# Fitting a minibinder to ubiquitin-conjugating enzyme E2 2

The exposed edge of a β-sheet offers backbone hydrogen bonds to any strand that can line up with it, but that strand's side chains must also suit their surroundings. On ubiquitin-conjugating enzyme E2 2, such an edge lies beside a helix bearing both nonpolar and polar residues. Here a 74-residue minibinder must fit strand and helix together.

All structures and binding outcomes described are computational predictions, not assay results.

Target sequence: MLFCCRNAVIIGPADTPFEDGTFRLVMHFEEQYPNKPPGVKFISQMFHPNVYGTGELCLDILQNRWSPTYDVAAILTSIQSLLNDPNTSSPANVEASNLYKDNRREYTKRVRETVEKSWDD

Starting binder sequence: GVRYLELILTNGRVIPGRLRDGRLYLHDDGRTDIYPVKSLKELYALAIDPEIANMLRYGIPVVVILFLNPDDDQ

The binder's fifth strand pairs with the sheet edge, its V63, I65 and F67 forming backbone hydrogen bonds with target I11, V9 and N7, respectively. Its first strand and first helix add flanking contacts. Each round makes a change to the running best, and only improvements carry forward.

## Round 1: V64→E

Binder V64, in the pairing strand, rests against target I10 and L76. The V64→E variant is predicted to be far less able to bind, and is set aside. No reliable pose emerges, but burying a carboxylate among nonpolar side chains is probably costly.

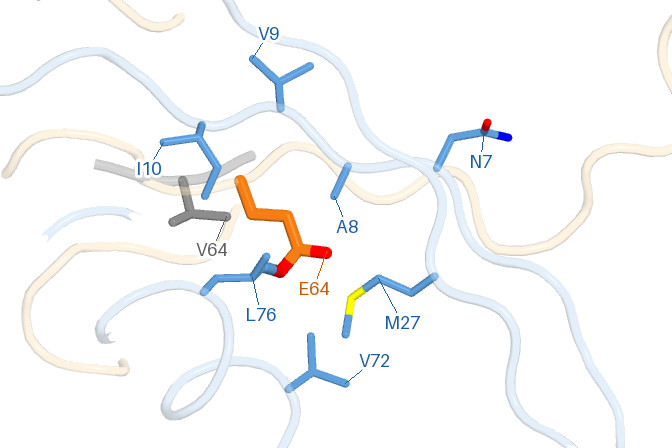
Binder V64→E, with the old side chain gray, the new one orange, and target residues including I10, V72 and L76 blue. In every panel, a dashed line is a polar contact in that particular model; a bond that most other predictions lack is treated as absent in the text.

## Round 2: V63→A

Binder V63 touches target Q80 while its backbone bonds to target I11. With V63→A, computed binding comes out stronger, making this variant the running best. Alanine keeps both contacts, and its lone methyl group may fit more easily beside the target helix.

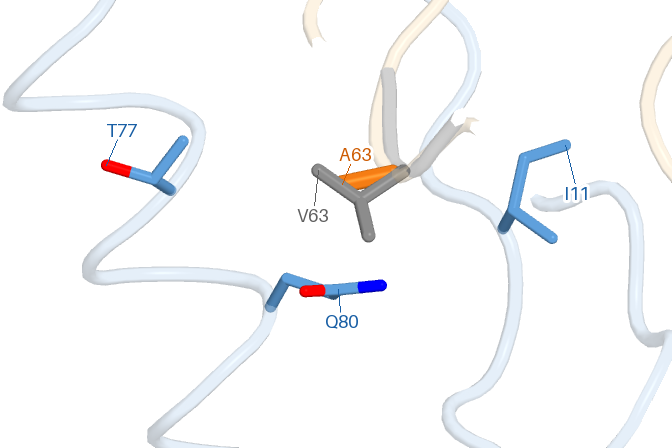
Binder V63→A beside target I11, T77 and Q80.

## Round 3: D71→Q

Binder D71 lies in the terminal loop, without lasting target contact. The modelled grip of the D71→Q variant neither tightens nor loosens, so aspartate stays. Glutamine also finds no steady partner, suggesting that this charge matters little.

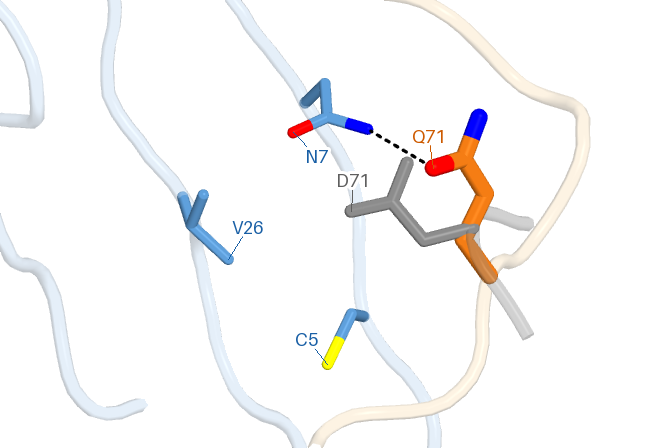
Binder D71→Q near target C5, N7 and V26.

## Round 4: I65→M

Binder I65, midway along the pairing strand, both hydrogen-bonds to and leans against target V9. The I65→M variant is predicted to engage the target far less strongly than the running best, and is dropped.

The pose shifts, with methionine meeting target R6 and V72. Binder V62 takes over from A63 in bonding to target I11, and binder V64 loses target I10 and L76. The strand appears to slip by a residue, perhaps because β-branched isoleucine helps hold its alignment.

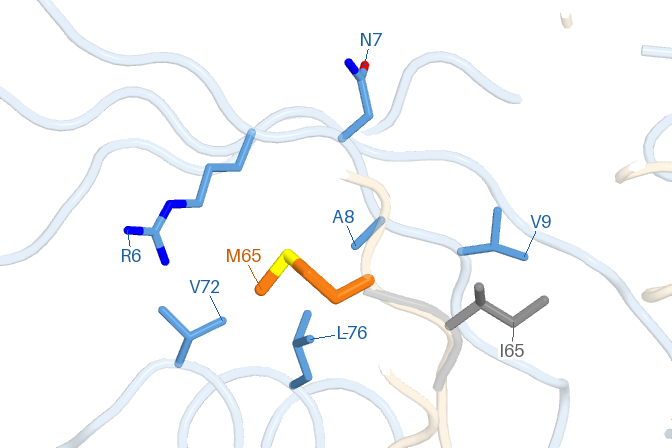
Binder I65→M with target R6, V9, V72 and L76.

## Round 5: D71→T

Threonine replaces the binder's unengaged loop residue D71. The D71→T variant is expected to be about as able to bind, and is not kept. A backbone hydrogen bond to target C5 appears, but ordering a loose tail may cost as much as the bond returns.

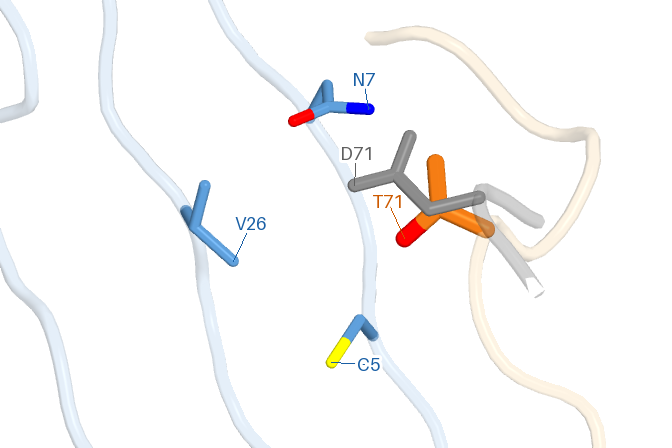
Binder D71→T near target C5, N7 and V26.

## Round 6: A63→R

Binder A63 pairs with target I11 and touches target Q80. With A63→R, predicted binding comes out weaker than for the running best, so alanine remains. Arginine keeps the backbone bond and adds hydrogen bonds to target T77 and Q80, while binder V64 loses target I10. Accommodating the long side chain plausibly outweighs the new bonds.

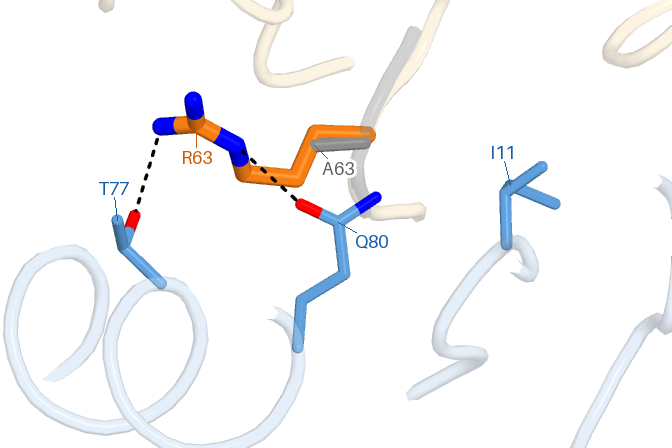
Binder A63→R beside target I11, T77 and Q80.

## Round 7: I65→L

Binder I65, the partner of target V9, becomes its isomer leucine. The computed grip of the I65→L variant loosens, and isoleucine stays. Leucine meets target V72 and L76 in a shifted pose, with binder V62 again bonding to target I11. Since size is conserved, the position of the side chain's branch probably matters.

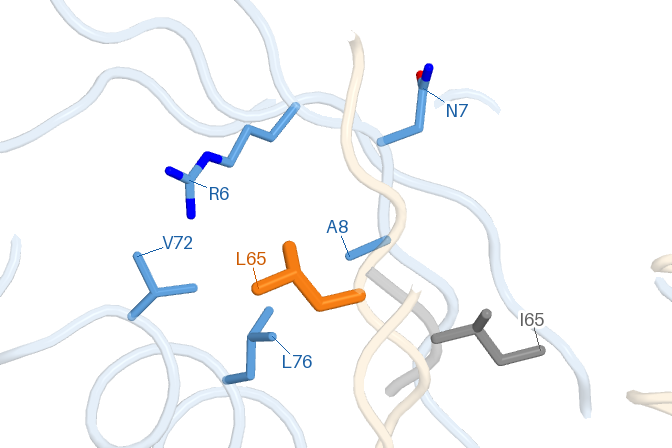
Binder I65→L near target R6, V72 and L76, with the old binder superimposed on the new pose.

## Round 8: D73→S

Binder D73, in the terminal loop, has no persistent target partner. The D73→S variant is predicted to engage about as strongly as the running best, which stands. Serine likewise remains unengaged, presumably too distant to contribute.

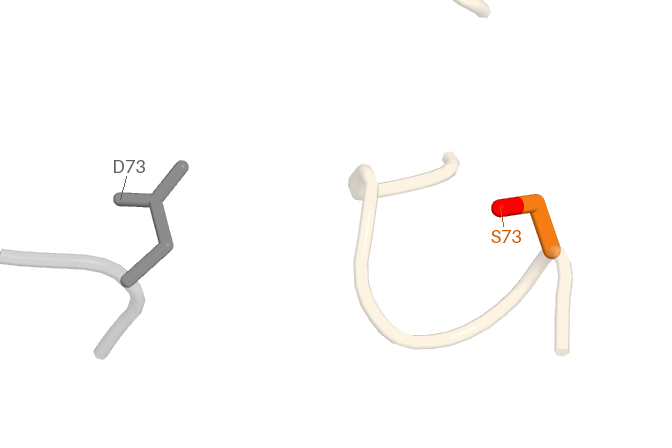
Binder D73→S, with the old binder superimposed on the new pose and no target residue close enough to draw.

## Round 9: V64→A

Binder V64 still lies against target I10 and L76. The V64→A variant is predicted to be better able to bind, so the running best now carries V63→A + V64→A.

Alanine retains only target L76, but the surroundings adjust. Binder I8 gains target L76, binder A47 reaches target I11, and binder I48 trades target I11 for T22. Binder I65 stops packing against target V9 but keeps its backbone bond. A smaller residue may let the flanking strand and helix settle closer.

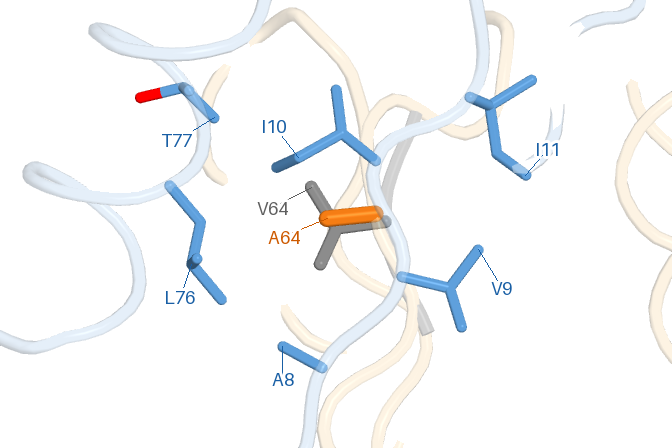
Binder V64→A with target I10, I11, L76 and T77.

## Round 10: A64→W

Binder A64 touches only target L76. With A64→W, computed binding comes out far weaker, and alanine is retained. Tryptophan reaches target A8, V9, I10, L25, L76 and I79, yet binder I8 loses target A73 and L76, and binder A47 loses target I11. The large ring seems to gain its contacts by propping other parts of the interface apart.

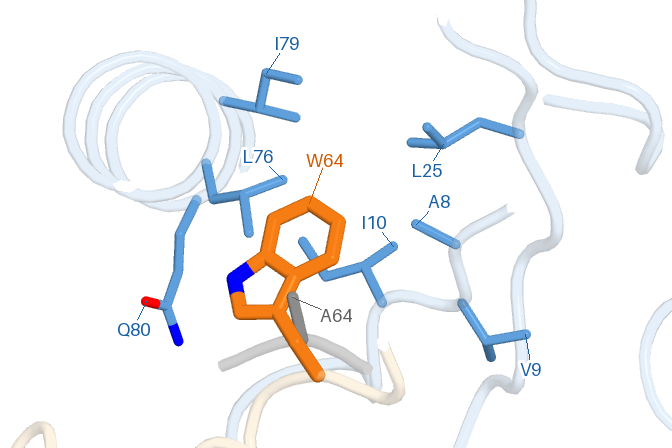
Binder A64→W among target A8, V9, I10, L25, L76 and I79.

## Round 11: F67→N

Binder F67, late in the pairing strand, lies against target N7 and bonds to its backbone. The modelled grip of the F67→N variant loosens sharply, so phenylalanine stays. Asparagine preserves both contacts, but binder I8 loses target L76, and binder I48 moves from target T22 to I11. Asparagine's smaller nonpolar surface and lower strand propensity may both contribute.

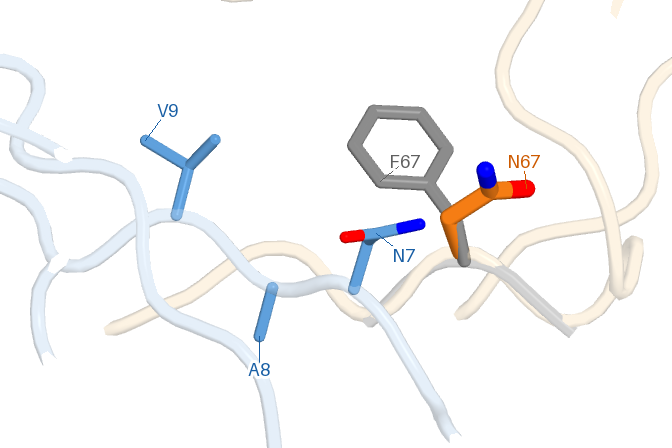
Binder F67→N beside target N7, A8 and V9.

## Round 12: R20→E

Binder R20, in the second strand, makes no sustained target contact. The R20→E variant is expected to engage about as strongly as the running best, and is not adopted. Glutamate finds no partner either, so the charge reversal probably falls too far from the interface to matter.

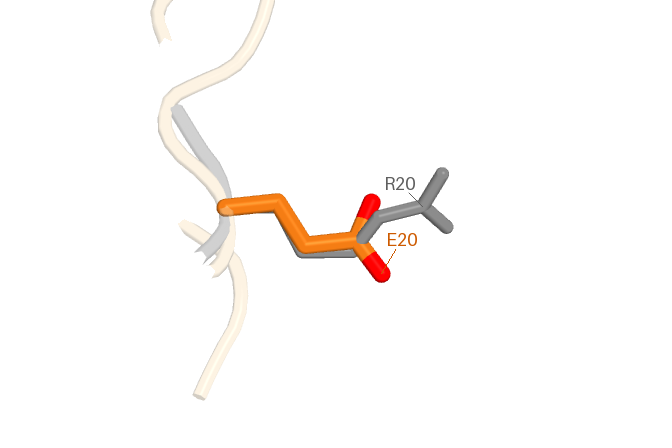
Binder R20→E, with no target residue near enough to show.

## Round 13: I8→V

Binder I8, in the first strand, touches A73 and L76 of the target helix. The I8→V variant is predicted to be about as able to bind, so isoleucine remains. Valine keeps target A73 alone, while binder A64 gains target I10. A shorter nonpolar, β-branched side chain apparently suffices.

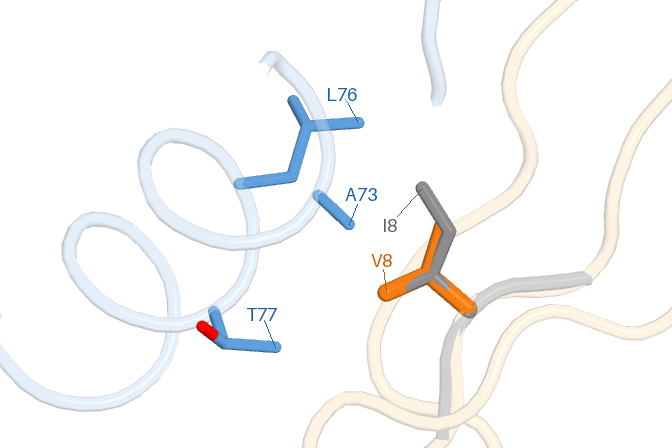
Binder I8→V facing target A73, L76 and T77.

## Round 14: A63→N

Binder A63 sits against target Q80, its backbone paired with target I11. With A63→N, modelled binding comes out far weaker, and the change is discarded. Asparagine keeps these contacts and adds hydrogen bonds to target T77 and Q80, while binder I48 exchanges target T22 for I11. Stripping water from an amide in a cramped space may cost more than those bonds repay.

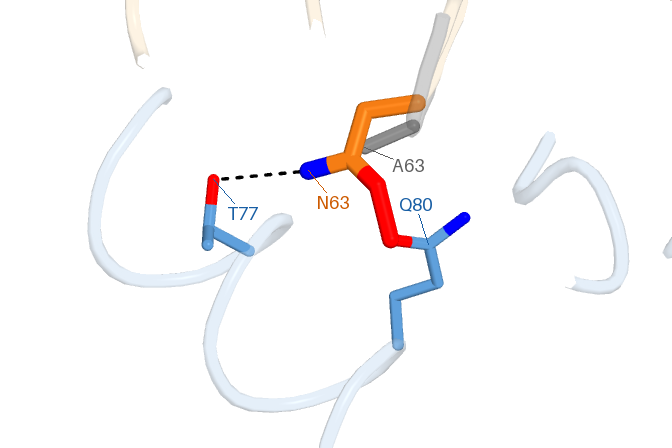
Binder A63→N beside target T77 and Q80.

## Round 15: A63→W

Tryptophan replaces binder A63, the neighbour of target I11 and Q80. The predicted grip of the A63→W variant loosens greatly, leaving the running best unchanged. The backbone bond survives and tryptophan contacts target I10, L76, T77 and Q80. However, binder I8, A47 and I48 lose target L76, I11 and T22, respectively, suggesting that bulk disturbs the wider fit.

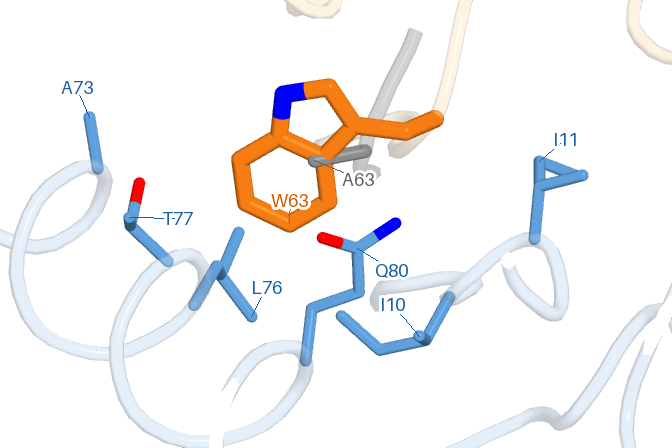
Binder A63→W among target I10, L76, T77 and Q80.

## Round 16: I8→E

Binder I8 covers the nonpolar target residues A73 and L76. The I8→E variant is computed to engage far less strongly than the running best, and is rejected. Glutamate retains target A73 and hydrogen-bonds to target T77 but loses target L76. The bond probably cannot offset placing a charge against this patch.

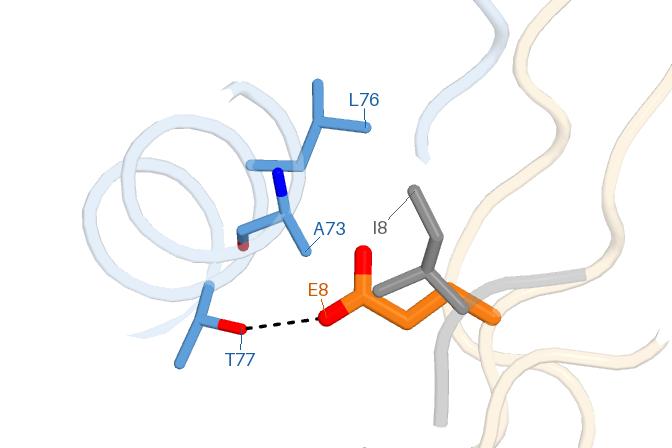
Binder I8→E facing target A73, L76 and T77.

## Round 17: Y44→F

Binder Y44, in the first helix, rests on target V9 and T22. The Y44→F variant is expected to be about as able to bind, and tyrosine stays. Phenylalanine keeps both contacts and adds target R24, while binder A47 loses target I11. The hydroxyl appears dispensable.

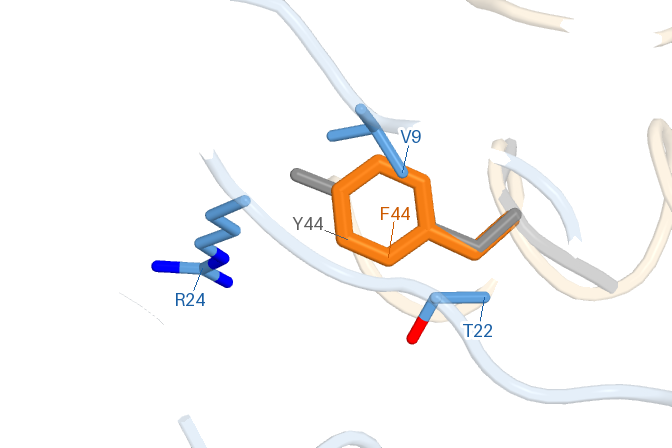
Binder Y44→F with target V9, T22 and R24.

## Round 18: I8→M

Methionine replaces binder I8 against target A73 and L76. With I8→M, predicted binding comes out far weaker, so the running best stands. Methionine touches the same residues, but binder A47, I48 and L66 lose target I11, T22 and L76, respectively, although other contacts form. Nonpolar character alone seems insufficient, and the compact branching shared by isoleucine and valine may be needed.

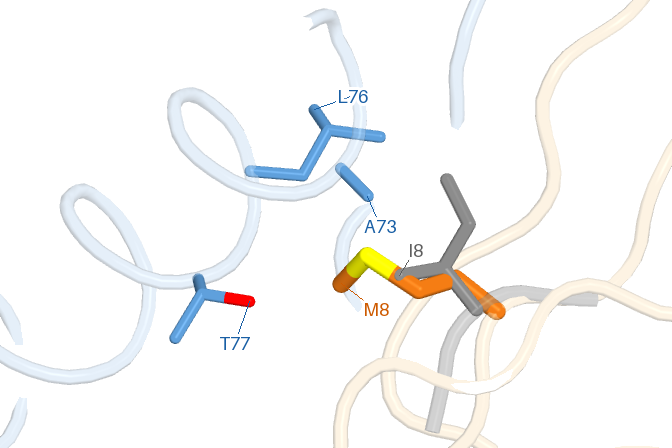
Binder I8→M facing target A73, L76 and T77.

## V63→A + V64→A

The overall best design carries V63→A + V64→A. It is predicted to bind far better than the start, through a confidently modelled interface.

Final binder sequence: GVRYLELILTNGRVIPGRLRDGRLYLHDDGRTDIYPVKSLKELYALAIDPEIANMLRYGIPVAAILFLNPDDDQ

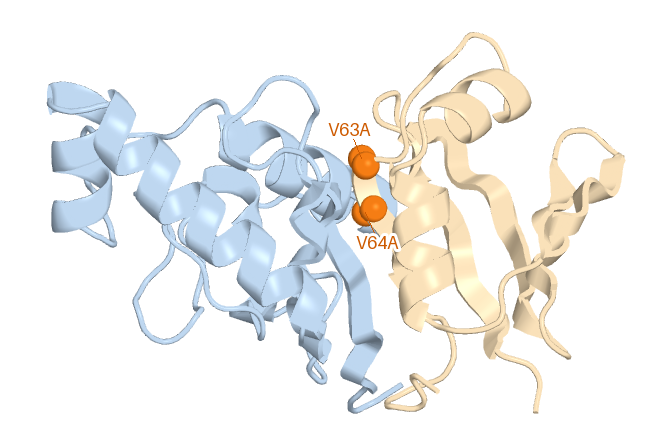
The final complex, with the target pale blue, the binder pale orange, and the V63→A + V64→A side chains as orange spheres.

## What this target wants from a binder

The predictions favor a strand whose positions 63, 65 and 67 pair with the backbone of target I11, V9 and N7. Among the residues tried, alanine suits binder positions 63 and 64, isoleucine suits 65, and phenylalanine suits 67. Binder L66, never varied, lies against target V72 and L76.

On the flanks, they favor isoleucine or valine at binder position 8, facing the target helix, and accept either tyrosine or phenylalanine at 44, over target V9 and T22. Changes at binder positions 20, 71 and 73 make little predicted difference.

The choices to avoid in the binder are glutamate at 8 or 64, bulky or polar residues at 63 and 64, asparagine at 67, and loss of β-branching at 8 or 65. In these models, the fit of the whole interface appears to count for more than extra contacts from any single side chain.